The target is the OTU domain of the putative ubiquitin thioesterase otu1 from Schizosaccharomyces pombe.

Target sequence: IALRVMPDDNSCLFRALSKPLGFSPYELREIVANQVLSNPDIYSTAILGKPSIEYASWIRKETSWGGYIELSILSSHFGVEICSVDVKTGRVDSYNPQPATGQRTYIVYSGIHYDLAALA

Starting nanobody, numbered sequentially along the chain: EVQLVESGGGVVQPGRSLRLSCAASGFTLRFYNMHWVRQAPGKGLEWIGNIVSGGMIAYNPSLKSLVTISRDDSTNTLYLQMNSLRAEDTAIYYCARITNTILGRTDEYWGKGTLVTVSS

Modelled complex:
Amino acid sequence: IALRVMPDDNSCLFRALSKPLGFSPYELREIVANQVLSNPDIYSTAILGKPSIEYASWIRKETSWGGYIELSILSSHFGVEICSVDVKTGRVDSYNPQPATGQRTYIVYSGIHYDLAALA
Amino acid sequence: EVQLVESGGGVVQPGRSLRLSCAASGFTLRFYNMHWVRQAPGKGLEWIGNIVSGGMIAYNPSLKSLVTISRDDSTNTLYLQMNSLRAEDTAIYYCARITNTILGRTDEYWGKGTLVTVSS
């Protein structure tokens, strides 16, 4: 797996997905927010840790870090598998692991930072 | 209001090519996973393929050599190019916008379809 270094900021997850999904970090945050707002019965406080309206406002902020919830929402919305590779342990976490399309992309996780991974 | 309108169907001779269009309104195509599906007379639905922004396209393996999916973002239009048409390709062809939540709820919007008849 080849590592492409991304800027170290609060949008690093979204920046890592920007090229493979074809959206800016802003657009990816909006997609997540809109999914949460359109399906509040699914994206409940029990799942999000706060009400869906508050979560949507929170994730829209550039200062907010994305994590596994965002990976789960984006992989489901687009119907693609997203694989997160932990550089310290080598563990691979898969989001939407058997999409109908078989489409997949990889990102690399270092505990607080995500980078785009390319398969060699 | 989300609307999808297919066009370009008609009667064609075997061996010919045909391009179908799907004009989308009420949303921006590139933000969604878009599908082509067909239904032959008396048969169930057959998935042809999909396109996600970022250039991720997948095809039904049995049709992959015969079809090409593309999208024109400037006209908000999805296309299906079909080559070397056979009588068995006679069907109603639909475009669809399909999204999923993390708990498996599916939102689907379908066009009314366009009929393609492959006949001598």

All structures and binding outcomes here come from computation, not experiment.

Trial 1 introduces R30I, I57E and N100Y into the binder, and predicted affinity decreases sharply. In CDR1, R30 forms a salt bridge with target E27 and hydrogen bonds to the target's G22 backbone, neither of which an isoleucine side chain can do. Binder I57 and N100 only graze the target. The mutant has no reliable bound model, so the cause is unresolved, and the starting design stays.

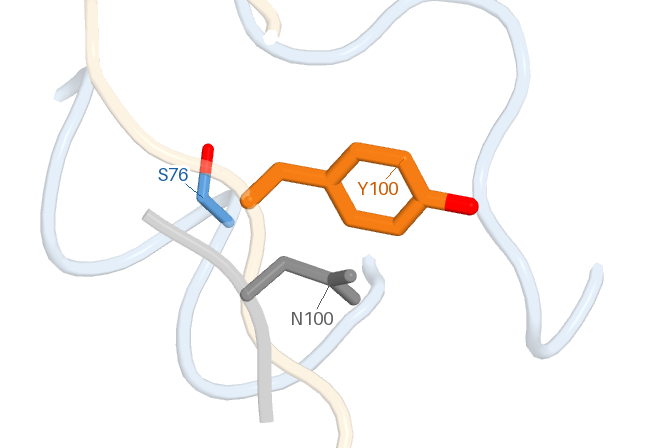
Binder mutation N100Y beside target S76, with the old side chain gray, the new one orange and the target blue. Throughout, dashed lines are the polar contacts of just the one model drawn; the text follows the consensus of the predictions, so the two can differ.

Trial 2, G55R with R105K, is favored by the calculation. In CDR2, R55 hydrogen bonds to the backbone of target K19, where glycine made no lasting contact. In CDR3, K105 keeps arginine's hydrogen bond to target N39 and its packing against I42, but gives up the salt bridge to D41. The added reach at 55 may outweigh that loss, though neither mutation is tested alone. Both are carried forward.

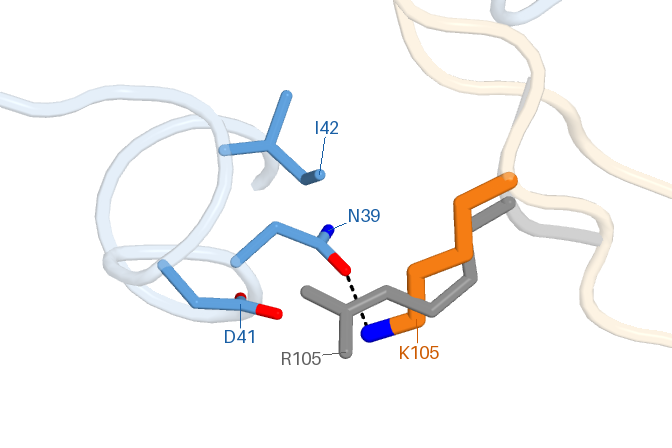
Binder mutation R105K with target N39, D41 and I42.

Trial 3 combines N33A, L103G and G104T, and predicted affinity increases. Shrinking binder residue 33 removes a hydrogen bond to the target's F78 backbone, G103 loses leucine's contact with target I42, and T104 just brushes target Q98. These local changes do not explain the gain. Nearby, however, binder H35 and N50 gain contacts with target T101, so a smaller residue 33 may let this face settle more closely. All three mutations join the best design so far.

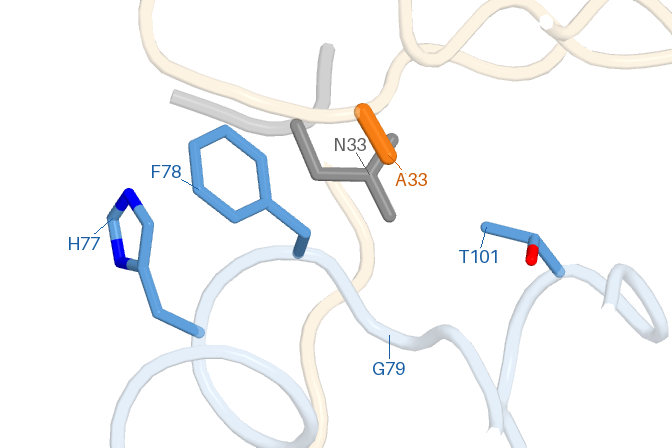
Binder mutation N33A among target H77, F78, G79 and T101.

In trial 4, V52L and A58T are strongly disfavored by the calculation. Binder V52 sits against target F78, V80 and T101, a largely nonpolar patch, while A58 lies against target Q103. Both replacements add bulk and could crowd a close fit, but no dependable pose emerges to show it. Neither is kept.

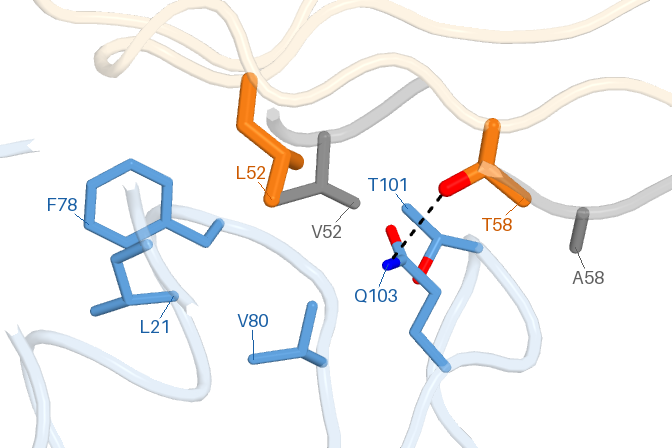
Binder mutations V52L and A58T with target L21, F78, V80, T101 and Q103.

Trial 5 makes G54E and R55E, leaving predicted affinity about the same. In the best design so far, R55 rests against target K19, placing positive charges together. E55 turns this into a salt bridge and also packs against target P20, while E54 finds no steady partner. The better charge match brings no net benefit, perhaps because water competes for such surface charges. The pair is set aside.

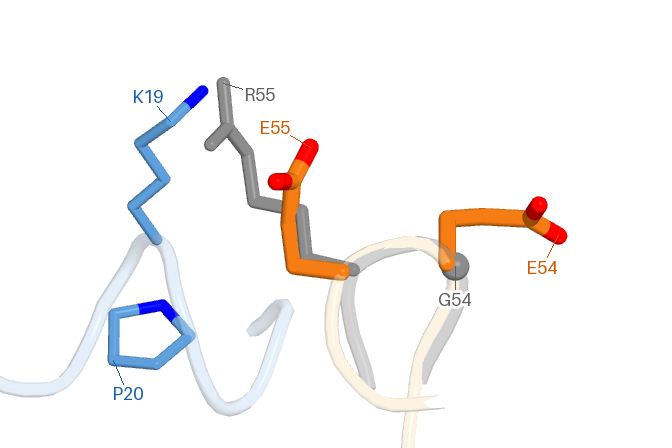
Binder mutations R55E and G54E with target K19 and P20.

With A33L, R55S and I102F in trial 6, predicted affinity decreases steeply. Leucine adds bulk near target F78 and T101, serine shortens the side chain beside target K19, and phenylalanine puts a rigid ring where binder I102 meets target I42. Crowding is plausible, but the complex is too uncertain to single out a mutation. All are dropped.

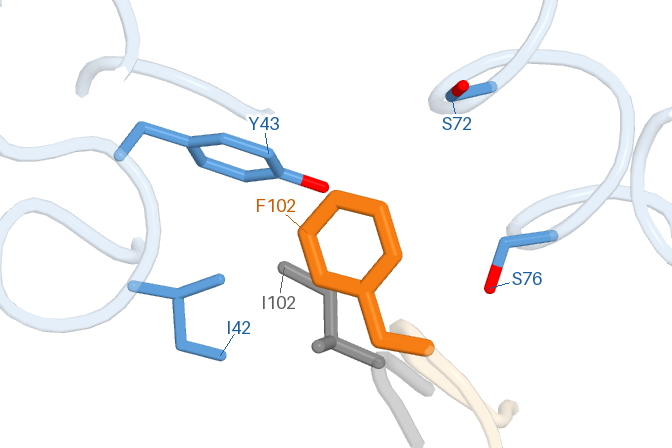
Binder mutation I102F with target I42, Y43, S72 and S76.

Trial 7 tests V52I, A58N and N100K, which the calculation heavily disfavors. Binder N100 hydrogen bonds to target N96 and the backbones of S76 and A100, and packs against P99. Lysine retains only packing against target S76, and the binder shifts position. I52 also loses valine's contact with target V80, although N58 adds a hydrogen bond to target Q103. The broken polar network is a likely contributor, and the best design so far stands.

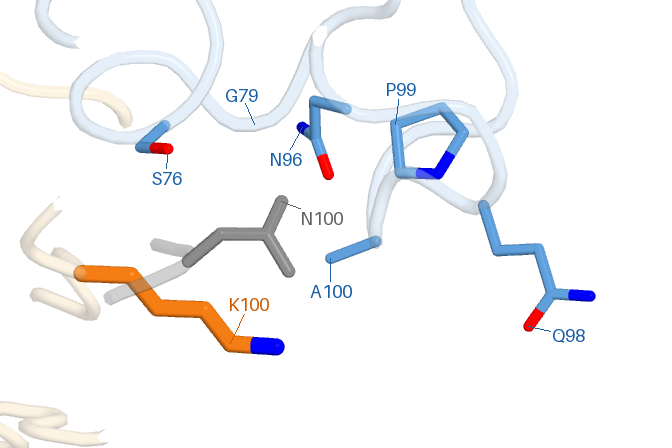
Binder mutation N100K with target S76, G79, N96, Q98, P99 and A100.

Trial 8 brings G54P and T106S, and predicted affinity increases slightly. Neither new residue contacts the target steadily, and the old T106 only skimmed target A100. Elsewhere, binder T99 gains hydrogen bonds to the target backbone at S76 and H77, and the binder's I57 backbone bonds to target Q103, while N100 lets go of target S76. The effect appears indirect, possibly through proline restricting the shape of CDR2. Both mutations are retained.

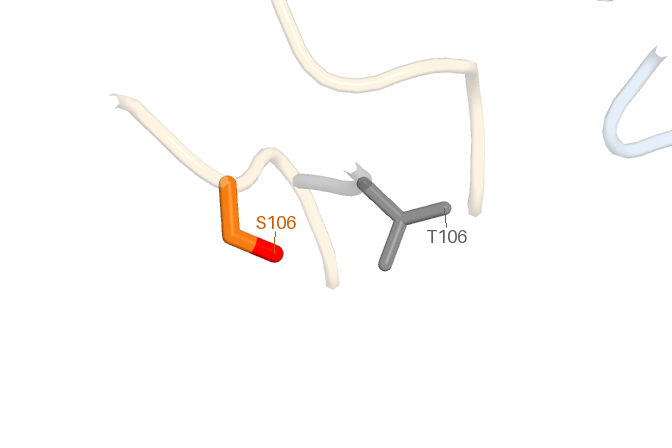
Binder mutation T106S, with the old binder overlaid on the new pose and no target residue near enough to draw.

In trial 9, A58N, K105R and S106I produce a large decrease in predicted affinity. N58 still lies against target Q103, I106 gains packing with target A100, and binder residue 105 has no stable contact before or after. However, binder N50 loses its hydrogen bonds to target T101 and Q103. A larger residue 58 may disturb this neighbor, consistent with the declines in trials 4 and 7, though it never changes alone. The set is discarded.

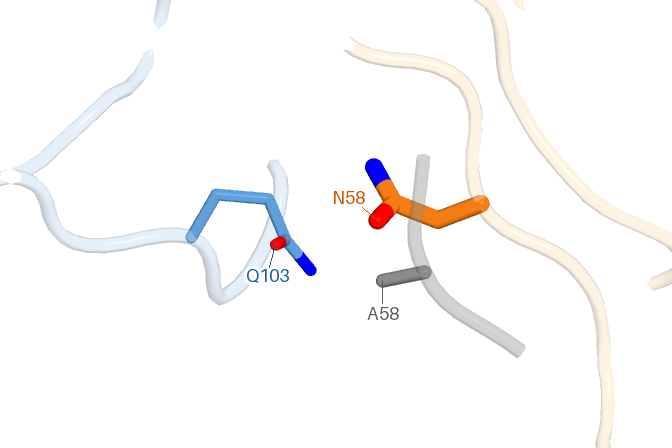
Binder mutation A58N beside target Q103.

Trial 10, with S53V, R55E and N100M, is strongly disfavored by the calculation. Valine lacks the hydroxyl that lets binder S53 bond to the target's P20 backbone. Methionine lacks the amide with which N100 engages target N96, Q98 and A100. Since E55 is tolerated in trial 5, these nonpolar replacements are the likelier causes, though there is no trustworthy pose to check. Nothing carries forward.

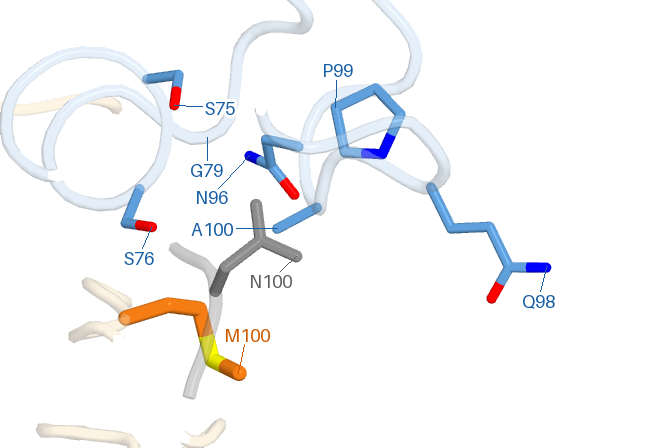
Binder mutation N100M with target S75, S76, G79, N96, Q98, P99 and A100.

Trial 11 applies Y32R, A33M and I57L, and predicted affinity decreases greatly. Arginine replaces the binder ring that rests on target H77, and methionine adds bulk near target F78 and T101. Binder I57 bonds to target Q103 through its backbone, which leucine could also do. No convincing complex forms, so the cause is uncertain, but crowding at 33 would also fit trial 6. None is adopted.

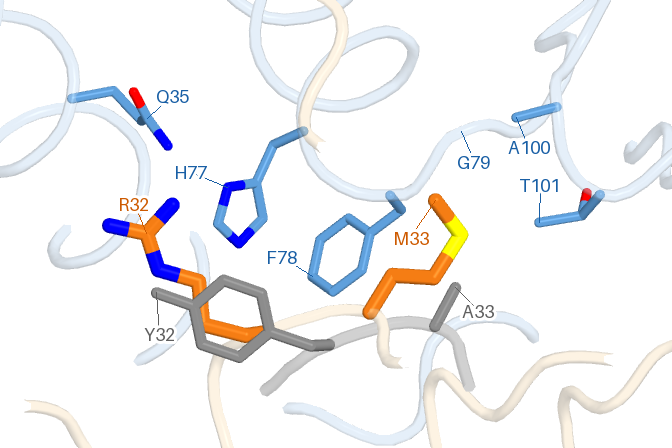
Binder mutations A33M and Y32R with target Q35, H77, F78, G79, A100 and T101.

Trial 12 pairs R55S with N100Q, and predicted affinity is essentially unchanged. Serine removes the like charge beside target K19, along with most of the packing there. Q100 preserves the hydrogen bonds to target N96 and the Q98 and A100 backbones, and adds a backbone bond to target S76. This suggests that the amide matters more than its exact reach. The best design so far keeps R55 and N100.

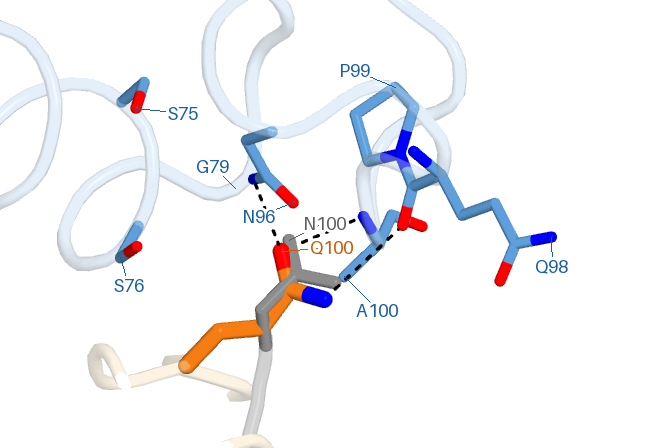
Binder mutation N100Q with target S75, S76, G79, N96, Q98, P99 and A100.

With R55E, N100T and G103L in trial 13, predicted affinity decreases. E55 lies against target K19 and P20, and L103 restores packing with target I42. T100 bonds to the target's S76 backbone but loses asparagine's network, and binder T99 loses its hydrogen bonds too. These polar losses probably outweigh the added packing. The mutations are dropped.

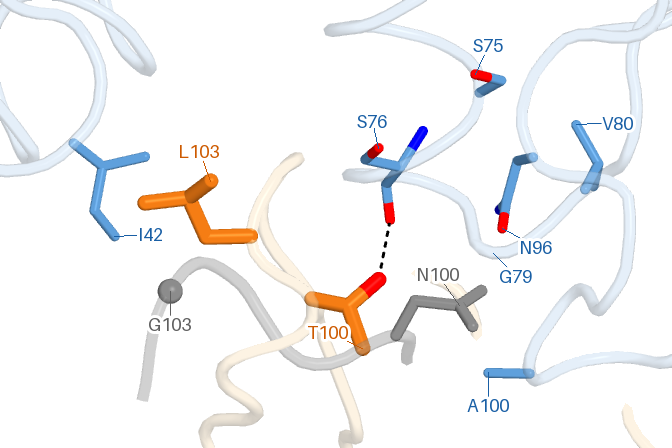
Binder mutations N100T and G103L with target I42, S75, S76, G79, V80, N96 and A100.

Trial 14, I102G with D107L, is neutral in the calculation. Glycine reduces the packing against target I42 to a light touch, and binder residue 107 has no lasting partner either way. Binder N100 regains contact with target S76, which may compensate. Neither mutation is kept.

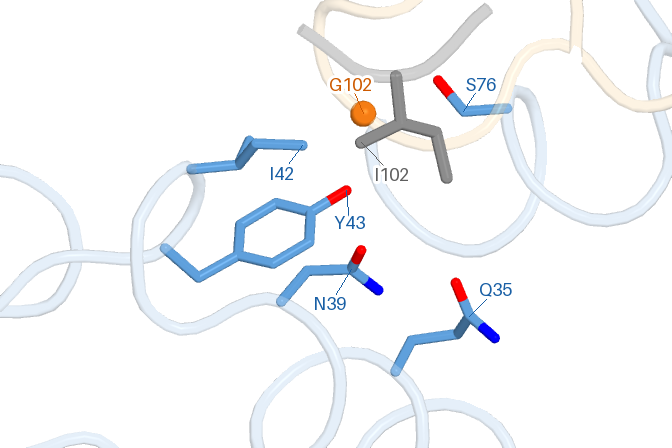
Binder mutation I102G with target Q35, N39, I42, Y43 and S76.

In trial 15, T28S and I102G leave predicted affinity about level. Binder residue 28 makes no stable contact in either form, while G102 trades isoleucine's packing against target I42 for a backbone hydrogen bond to target S76. That side chain again appears dispensable, and the best design so far is unchanged.

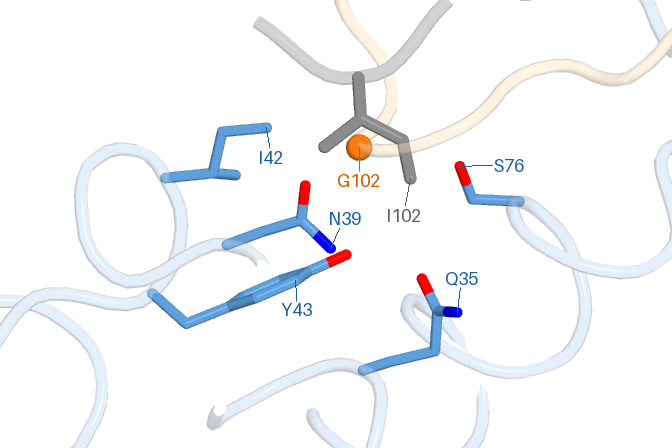
Binder mutation I102G near target Q35, N39, I42, Y43 and S76.

The best design overall comes from trial 8 and carries N33A, G54P, G55R, L103G, G104T, R105K and T106S. The calculation strongly favors it over the start and models its interface with confidence.

Final sequence: EVQLVESGGGVVQPGRSLRLSCAASGFTLRFYAMHWVRQAPGKGLEWIGNIVSPRMIAYNPSLKSLVTISRDDSTNTLYLQMNSLRAEDTAIYYCARITNTIGTKSDEYWGKGTLVTVSS

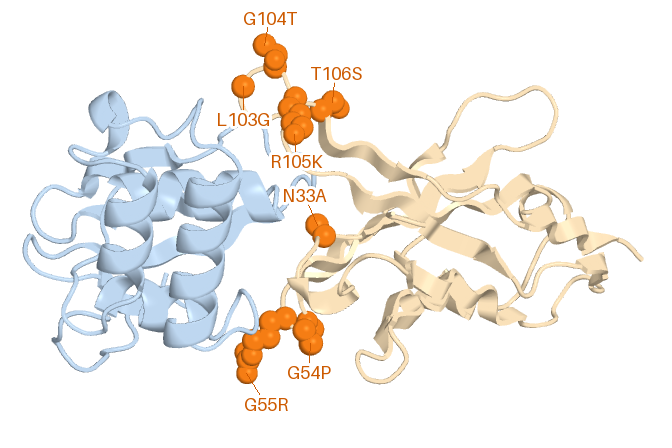
The final complex, with the target pale blue, the binder pale orange and side chains that differ from the start as orange spheres.

The predictions favor a binder that combines close packing with hydrogen bonds to the target backbone. In CDR1, R30 supplies a positive charge for target E27, while aromatic F31 and Y32 cover target F23, I31 and H77. In CDR2, nonpolar V52 and M56 meet the patch around target V80, flanked by polar N50 and S53, which bond to target T101, Q103 and P20. In CDR3, the T99 hydroxyl engages the target backbone at S76, H77 and G79, and an amide at 100, asparagine or glutamine, reaches target N96, Q98 and A100.

Binder positions 55 and 102 appear more forgiving. The calculation disfavors designs that enlarge the small residues at 33, 52 or 58, remove the amide at 100, or replace R30, Y32 or S53. Because every trial combines mutations, these preferences remain inferences.